Designing a minibinder against a Gemmata RelE/ParE family toxin

The target is a type II toxin-antitoxin system RelE/ParE family toxin from Gemmata.

Target sequence: MSAVVSPAAQADTMAIALWYDQQPGRYGTAFNEAVRSAIRAISDAPRQFPPAEDAPTGREFREYFIERFQRRVIYQVRGEDVLVVAVIHSSRRPGAWHRNLPADPPSETT

Starting binder sequence: MKKFDNEDEDKYLERFLKELIKEAEEKGDKEFIRRLYNLAKINLEIAQNFPKARKFWEKAIEGLKKLIEKR

The predicted pose of the binder on its target:
């Protein structure tokens, strides 16, 4: 299955890449490539990476750690569908990414 | 219907990109705009499963291209 990146996580990725590109070394492109590699790794084996430590209960969230850039790629697993929901710095407060999550639908519809 | 649709996230991304283009236009620095264009093209590749998001990225990329070519 292929992991997809939510529009909010797309914005996160661009904002971080831009920040790195404004630093010495201009690492924005390298960061984008690291995220694409993370997405591929997640797609290949979505349940091989650890649960997100600060995940709300009752939903399957996992994280892929990009060590070079100290970023956590948070993704949700729903059966065979995988959605990246956030890309955050490892030093952010636990649960900081929760406020960007849509609420669960009451009837589990879109 | 296993797709991850969310109009609020679509509007958030649209607003983010519009503000990004506005900043690029106001700065006028061609090197900054060119770097932004290249990053946006790479990020477009991750939007392919969200048709509205893809349209927002394409519009932003076209806007940046016009700013680069304004001379």
């Amino acid at each position: 299955m292929s992991a997809v990146v939510s529009p909010a996580a797309q914005a996160d990725t661009m904002a971080i890449a831009l920040w790195y590109d404004q630093q010495p070394g201009r690492y924005g492109t390298a960061f984008n490539e690291a995220v694409r590699s993370a997405i591929r790794a997640i797609s290949d084996a979505p349940r091989q990476f650890p649960p997100a430590e600060d995940a709300p209960t009752g939903r399957e969230f996992r994280e892929y750690f990009i060590e070079r850039f100290q970023r956590r790629v948070i993704y949700q697993v729903r059966g065979e569908d995988v959605l990246v929901v956030a890309v955050i710095h490892s030093s952010r407060r636990p649960g900081a990414w929760h406020r960007n999550l849509p609420a669960d639908p009451p009837s589990e519809t879109t | 219907m296993k797709k991850f649709d969310n109009e609020d996230e679509d509007k958030y991304l649209e607003r983010f990109l519009k503000e990004l283009i506005k900043e690029a236009e106001e700065k006028g620095d061609k090197e900054f705009i060119r770097r932004l264009y290249n990053l946006a093209k790479i990020n477009l590749e991750i939007a392919q499963n969200f048709p509205k998001a893809r349209k927002f990225w394409e519009k932003a990329i076209e806007g940046l291209k016009k700013l680069i070519e304004k001379r």

All structures and effects on binding here are computed rather than measured, with each design judged by a model's score for its interface.

What happens with phenylalanine in place of the binder's Lys3 and asparagine in place of its Phe50? Both sit in loops: Lys3 has no lasting contact, while Phe50 lies against the target's Val4, Val5, Ser6, Pro7 and Leu83. The pair is inferior to the starting design by the score and is dropped. Phe3 reaches the target's Arg78, Asp81, Val82 and Leu83, but Asn50 holds only Val4 and a hydrogen bond to the Val5 backbone there. Removing a ring from a largely nonpolar patch may be the cost.

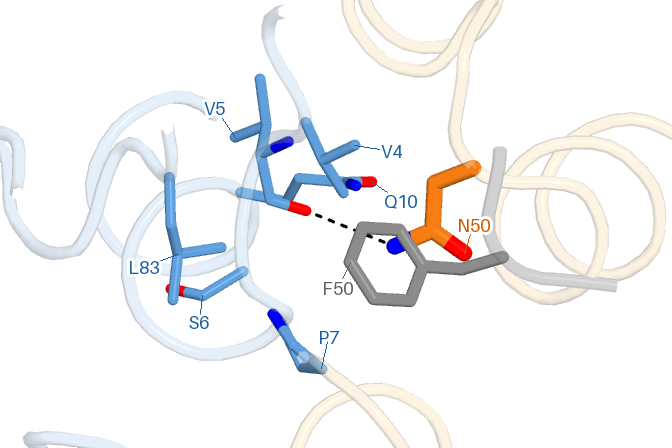
Asparagine in place of binder Phe50, with the old side chain gray, the new one orange, and target residues including Val4, Val5, Pro7 and Leu83 blue. Throughout, dashed lines are the polar contacts of just the one model drawn; some don't hold up in repeat predictions, and the text doesn't count them.

What, then, does phenylalanine in place of the binder's unengaged Lys3 do alone? The score is about level, so the starting design stays. The ring meets the target's Asp81, Val82 and Leu83, showing that added contact need not improve predicted binding. This also points to Asn50 as the liability in the previous round.

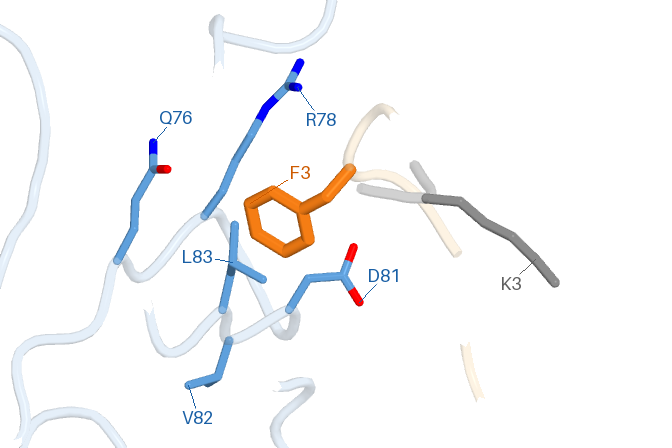
Phenylalanine in place of binder Lys3, beside target Asp81, Val82 and Leu83.

How does the binder fare with glutamine in place of Phe32 and phenylalanine in place of Trp57? Phe32, in helix 2, touches the target's Leu18; Trp57, in helix 3, hydrogen bonds to the target's Gln10 and rests against its Met14. This design is far inferior by the score and is discarded. The model cannot place it reliably, so no new contacts can be read. Lost nonpolar surface or the missing indole hydrogen bond could be responsible.

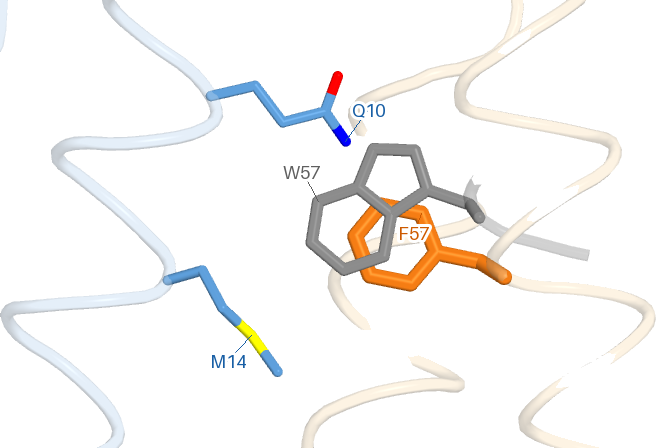
Phenylalanine in place of binder Trp57, with target Gln10 and Met14.

What about tyrosine in place of both Phe16 and Asn43 of the binder? From helix 1, Phe16 covers the target's Ala11, Met14 and Ala15; from helix 2, Asn43 touches that same Met14 and hydrogen bonds to the target's Asn32. By the score the result is far inferior, and neither mutation is kept. No trustworthy complex emerges. Crowding around Met14 is plausible, though either tyrosine could cause it.

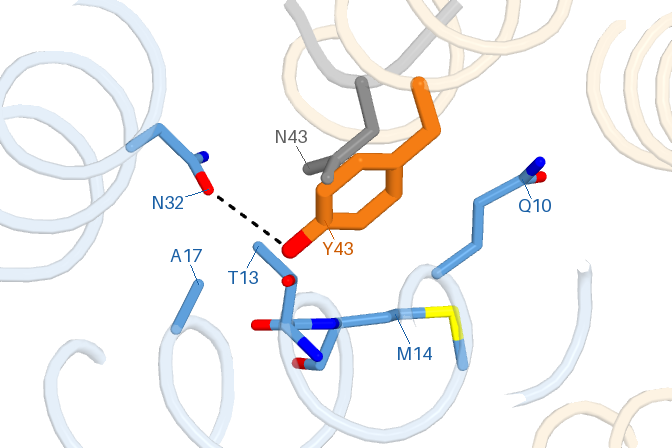
Tyrosine in place of binder Asn43, among target Gln10, Thr13, Met14, Ala17 and Asn32.

And if the binder has leucine in place of Asp10 and aspartate in place of Leu39? Asp10, in helix 1, only grazes the target's Pro7, while Leu39, in helix 2, sits among the target's Met14, Ala17, Asp21 and Gly28. The variant proves far inferior by the score, leaving the starting design in place. Its position on the target is uncertain, but a carboxylate facing nonpolar surface and the acidic Asp21 is the likelier culprit.

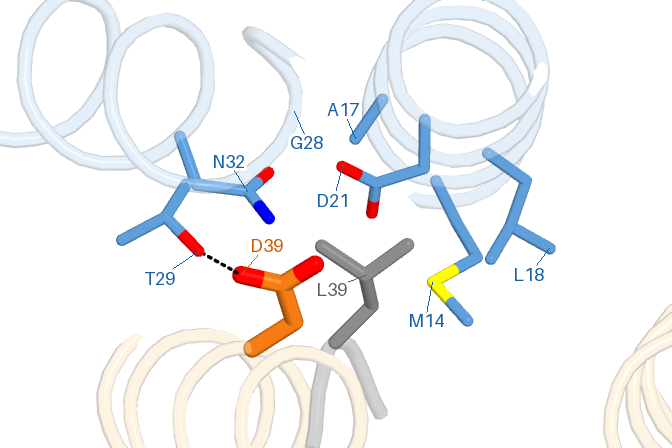
Aspartate in place of binder Leu39, near target Met14, Ala17, Asp21 and Gly28.

What follows from glycine in place of Phe4 and valine in place of Asn49, both in binder loops? Each old residue touches the target's Val4, and Phe4 also reaches its Arg78, Asp81 and Leu83. This pair is superior by the score and becomes the best design so far. Gly4 makes no lasting contact, Val49 stays against target Val4, and binder Lys3 now meets the target's Asn100 and hydrogen bonds to its Arg99 backbone. A more flexible N-terminus or a more nonpolar position 49 might help; the round cannot separate them.

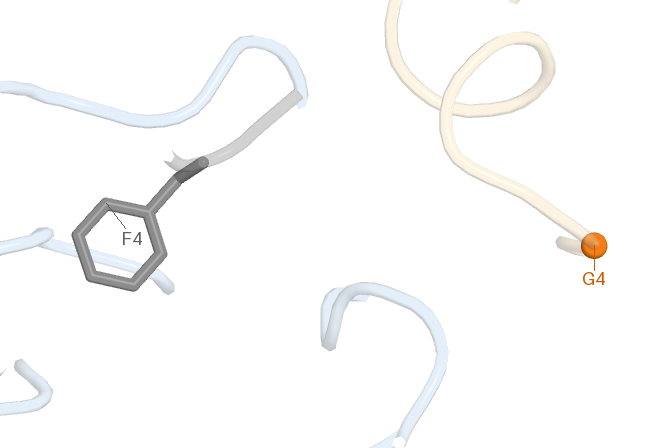
Glycine in place of binder Phe4, with the old binder overlaid on the new pose and no target residue near enough to draw.

How does this new binder respond to phenylalanine in place of Lys3 and leucine in place of Trp57? Lys3 holds the target's Arg99 and Asn100, and Trp57 its Gln10 and Met14. The score hardly moves, and the mutations are left behind. Leu57 only brushes tryptophan's former partners, but Phe3 settles on the patch around target Val82, and binder Asn43 switches its hydrogen bond from target Asn32 to Gln10. Gains and losses may cancel.

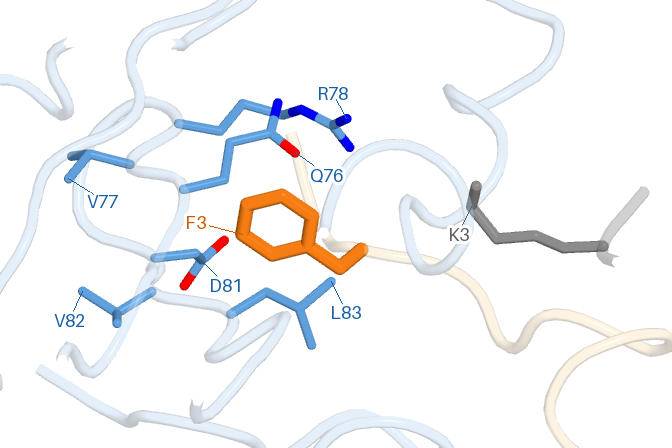
Phenylalanine in place of binder Lys3, near target Gln76, Arg78, Val82 and Leu83, with the old binder overlaid on the new pose.

What comes of phenylalanine in place of the binder's Asp5 and serine in place of its Ala53? Asp5, in the opening loop, has no regular partner, and Ala53, in helix 3, scarcely reaches the target's Gln10. By the score this design is superior, and both mutations carry forward. Phe5 lies against the target's Ser6, Pro7, Leu83 and Pro102, while Ser53 hydrogen bonds to its Gln10. Binder Gln48 also gains a hydrogen bond between its backbone and that of target Val5, although binder Lys3 loses its contacts. The ring suits a nonpolar patch and the hydroxyl suits an amide, so either or both may contribute.

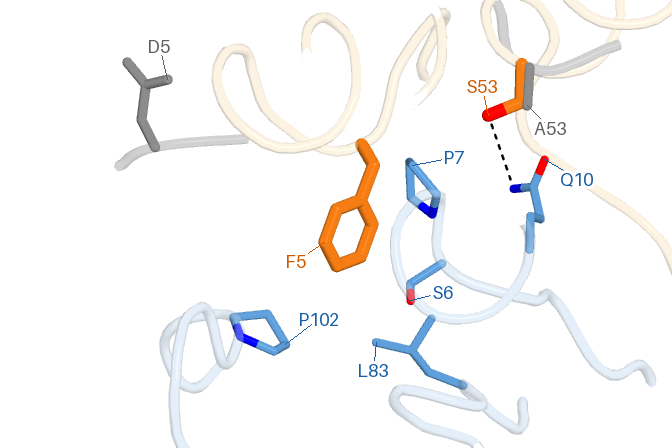
Phenylalanine in place of binder Asp5 and serine in place of Ala53, with target Ser6, Pro7, Gln10, Leu83 and Pro102 and the old binder overlaid on the new pose.

What does leucine in place of the binder's Phe16 do, where the ring spans the target's Ala11, Met14 and Ala15? It is far inferior to the best design so far by the score, so phenylalanine stays. Leu16 reaches only Ala15, and binder Phe5 loses most of its contacts too. The small target alanines probably leave room that a broad ring fills better than leucine.

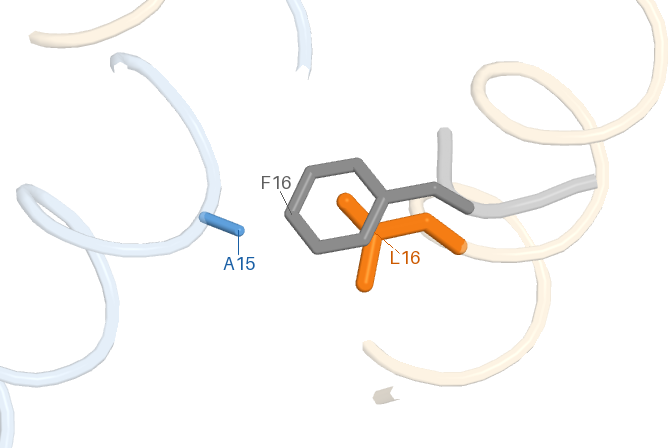
Leucine in place of binder Phe16, beside target Ala15, with the old binder overlaid on the new pose.

How about methionine in place of Ala47, a binder loop residue that touches the target's Ile39? The mutation is superior by the score and joins the best design so far. Met47 extends to the target's Val5, Gln10 and Thr13. Its long, flexible, nonpolar side chain probably fills space that alanine leaves empty.

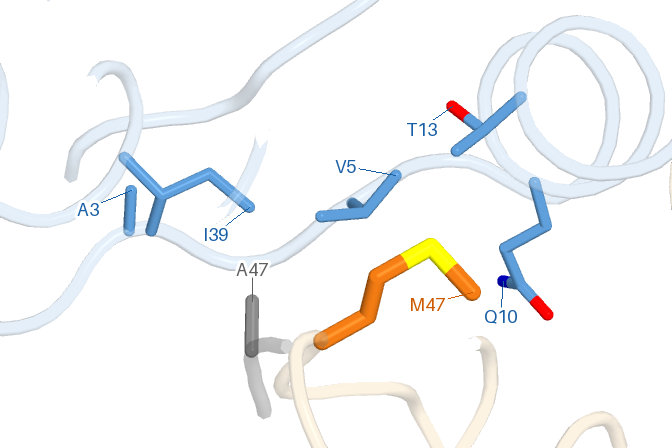
Methionine in place of binder Ala47, among target Val5, Gln10, Thr13 and Ile39.

Where do phenylalanine in place of Lys3 and asparagine in place of Val49 take the binder? Lys3 is now unengaged, and Val49 leans on the target's Gln10. The design comes out far inferior by the score and is set aside. Phe3 finds its usual patch and Asn49 hydrogen bonds to Gln10, while binder Glu9 loses its bond to the backbone of target Ala8. Since Phe3 alone is neutral in an earlier round, suspicion falls on Asn49, whose new bond may not repay the cost of shedding water.

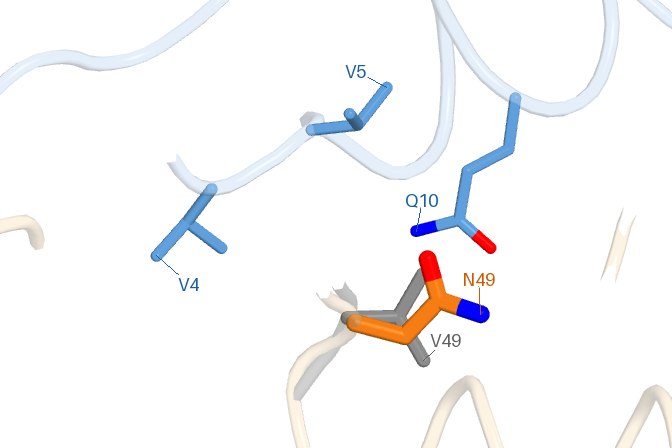
Asparagine in place of binder Val49, with target Val4, Val5 and Gln10.

What is the effect of glutamate in place of the binder's Leu39, now nestled among the target's Met14, Ala17, Leu18, Asp21 and Gly28? The score marks it as far inferior, and leucine remains. Glu39 gains a hydrogen bond to target Asn32 but gives up Ala17, Leu18 and Gly28 and brings its negative charge close to Asp21. Repulsion and lost nonpolar contact would fit both this result and the earlier round with aspartate.

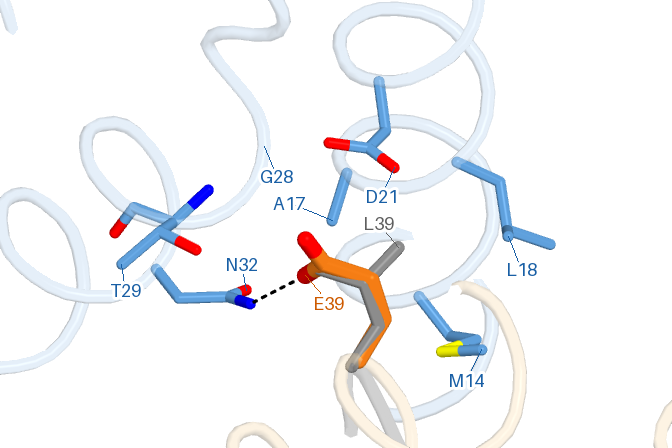
Glutamate in place of binder Leu39, near target Met14, Leu18, Asp21 and Asn32.

What if the binder carries tryptophan in place of Phe5 and serine in place of Ile42? Phe5 touches the target's Ser6, Pro7, Leu83 and Pro102, and Ile42, in helix 2, touches its Asn32. The combination is inferior by the score and is not kept. Trp5 retains Leu83 and Pro102 but lets go of Ser6 and Pro7, while Ser42 trades close packing for a hydrogen bond to Asn32. A poorer fit at either site could explain the decline.

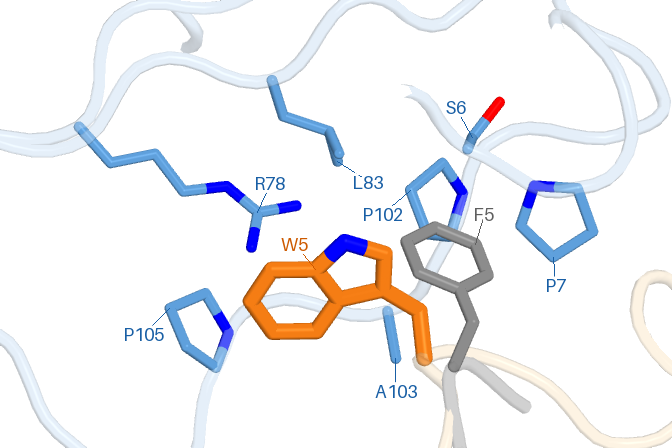
Tryptophan in place of binder Phe5, with target Ser6, Pro7, Leu83 and Pro102.

How do phenylalanine in place of Lys3 and asparagine in place of Phe50 behave in the present binder? Lys3 has no stable partner, and Phe50 touches the target's Val4. The two designs are roughly equal by the score, so nothing is adopted. Phe3 returns to the patch around target Val82, and Asn50 skims the target's Pro7 and Gln10. Phe50 covers much less than it does in the first round, which may be why the same pair now costs little.

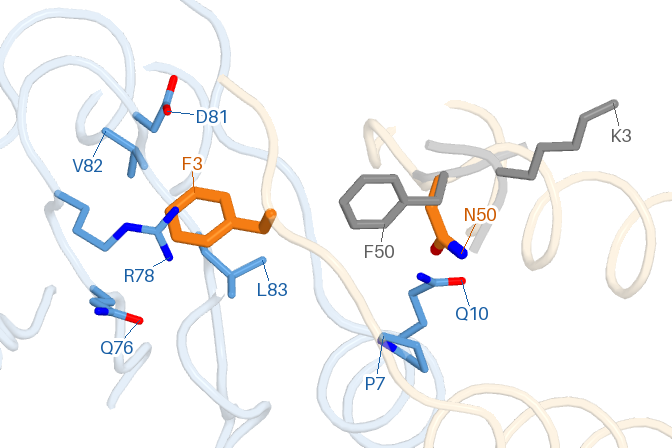
Phenylalanine in place of binder Lys3 and asparagine in place of Phe50, with target Pro7, Gln10, Arg78 and Leu83 and the old binder overlaid on the new pose.

What results from phenylalanine in place of the binder's Leu36 and aspartate in place of its Gln48? Leu36, in helix 2, contacts the target's Met14 and Leu18; Gln48, in a loop, touches the target's Val4 and hydrogen bonds to its Ser2 and Val5. The variant is inferior by the score and goes no further. Phe36 keeps the same partners and Asp48 keeps the hydrogen bonds, but Asp48 loses Val4, and binder Leu20 and Leu39 leave Met14. The ring may displace its neighbours, or aspartate may be too short.

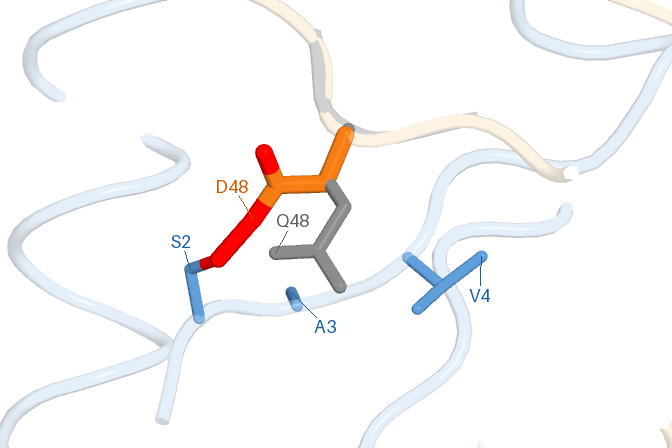
Aspartate in place of binder Gln48, beside target Ser2, Ala3 and Val4.

What about alanine in place of both Leu20 and Met47 of the binder? Leu20, in helix 1, meets the target's Met14, and Met47 its Val5, Gln10 and Thr13. By the score this is far inferior, so both longer side chains stay. Ala20 has no persistent contact and Ala47 keeps only Val5. Undoing the earlier methionine gain probably explains part of the fall, though the share owed to position 20 is unknown.

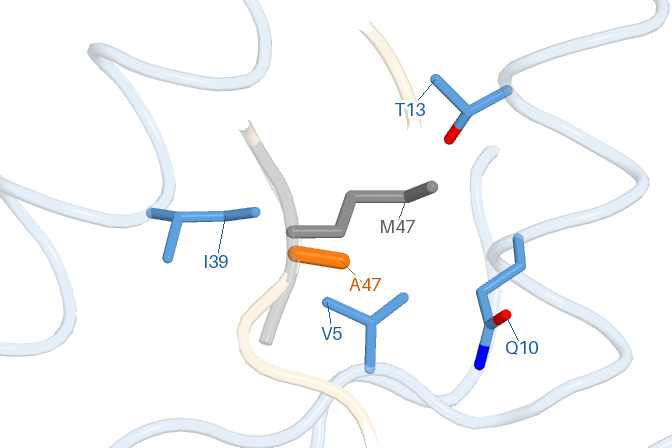
Alanine in place of binder Met47, among target Val5, Gln10, Thr13 and Ile39.

What does leucine in place of the binder's Trp57 do alone, given that the indole touches the target's Gln10 and Met14 and hydrogen bonds to the former? The design is far inferior by the score, and tryptophan is retained. Leu57 keeps Met14 and binder Asn43 picks up a bond to Gln10, but binder Leu20, Leu36 and Leu39 all lose Met14. Tryptophan may organize this cluster. The same mutation is tolerated alongside Phe3 in an earlier design, so its cost seems to depend on the surrounding sequence.

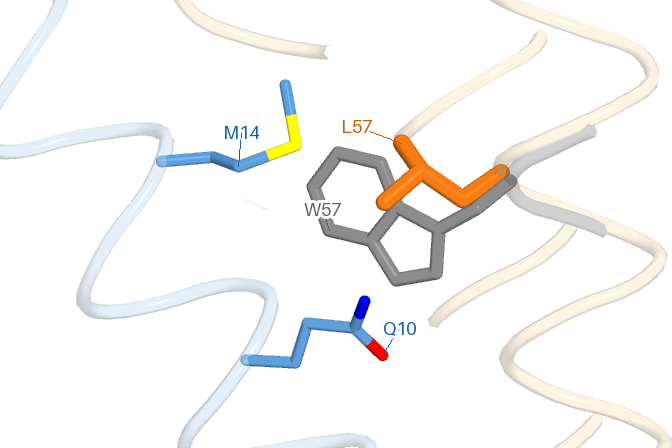
Leucine in place of binder Trp57, with target Gln10 and Met14.

How does the binder do with valine in place of Tyr12 and tryptophan in place of Ile46? Tyr12, in helix 1, rests on the target's Ala11, and Ile46, in helix 2, on its Asn32, Val35 and Arg36. Inferior by the score, this pair is dropped. Val12 makes only glancing contact, while Trp46 exchanges target Asn32 for Ile39, and binder Leu36 and Asn43 lose target Met14. Too little bulk at one site or too much at the other may unsettle the helices.

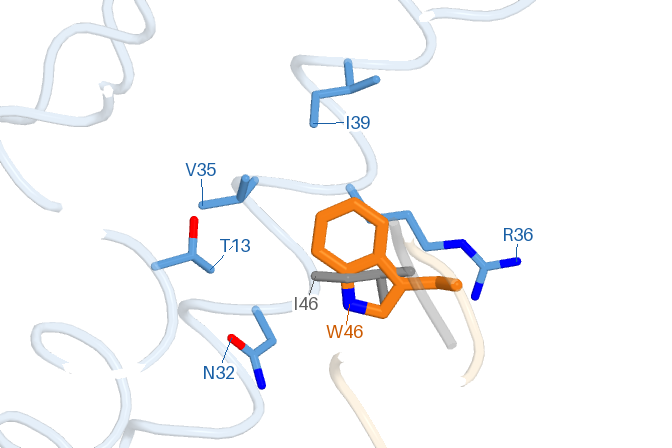
Tryptophan in place of binder Ile46, near target Asn32, Val35, Arg36 and Ile39.

What happens with tyrosine in place of the binder's Phe5 and glutamate in place of its Gln48? Phe5 contacts the target's Ser6, Pro7, Leu83 and Pro102, and Gln48 its Ser2, Val4 and Val5. The score is essentially unchanged, and the best design so far stands. Tyr5 loses Leu83 and Pro102, and Glu48 loses Ser2 but keeps Val4 and the backbone bond. New contacts from binder Glu9 to the target's Ser6 and Ala8 may compensate.

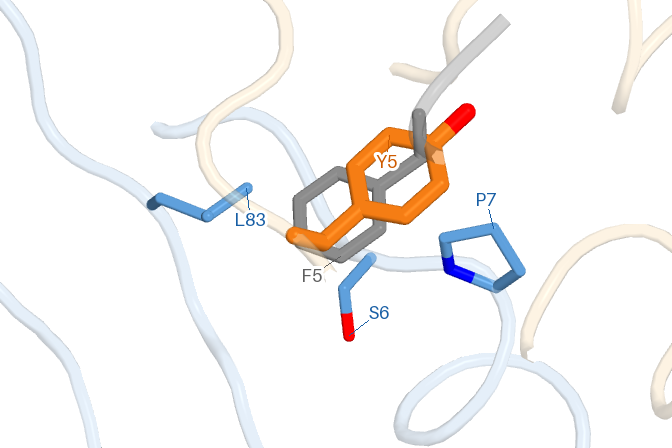
Tyrosine in place of binder Phe5, beside target Ser6, Pro7 and Leu83, with the old binder overlaid on the new pose.

The best design overall has glycine in place of Phe4, phenylalanine in place of Asp5, methionine in place of Ala47, valine in place of Asn49 and serine in place of Ala53. It is far superior to the starting design by the score, and its interface is predicted with confidence.

Final binder sequence: MKKGFNEDEDKYLERFLKELIKEAEEKGDKEFIRRLYNLAKINLEIMQVFPKSRKFWEKAIEGLKKLIEKR

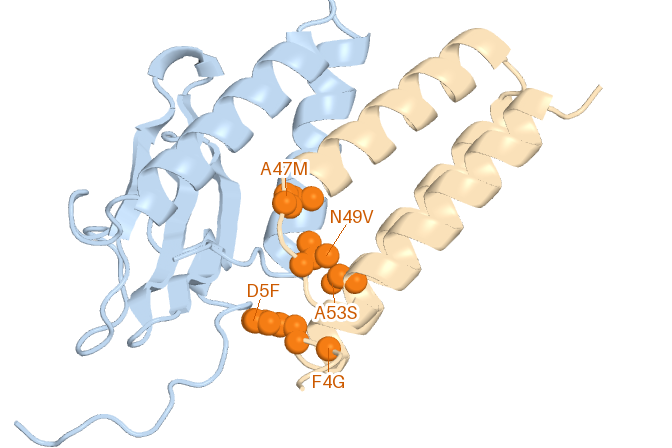
The whole final complex, with the target pale blue, the binder pale orange and the side chains that differ from the start as orange spheres.

So what does this target want from a binder? The predictions favor nonpolar cover over the target helix bearing Ala11, Met14, Ala15 and Leu18. Single mutations argue most clearly for the binder's aromatic Phe16, uncharged Leu39 and bulky, hydrogen-bonding Trp57, together with a long Met47 reaching the target's Val5, Gln10 and Thr13. Paired mutations lend less direct support to a flexible Gly4, an aromatic Phe5, a nonpolar Val49 and a Ser53 hydroxyl directed at target Gln10. The modelled binder also pairs its Gln48 backbone with target Val5 and forms salt bridges from Arg35 and Glu45 to the target's Asp21 and Arg36, though no round tests those bridges.

The predictions disfavor an acid at binder position 39, close to target Asp21, and smaller side chains at binder positions 16, 47 and 57 in the final design. They give no reward for an extra ring at binder position 3, and designs that trade a well-fitted nonpolar side chain for a polar one tend to fare worse, even when a new hydrogen bond forms.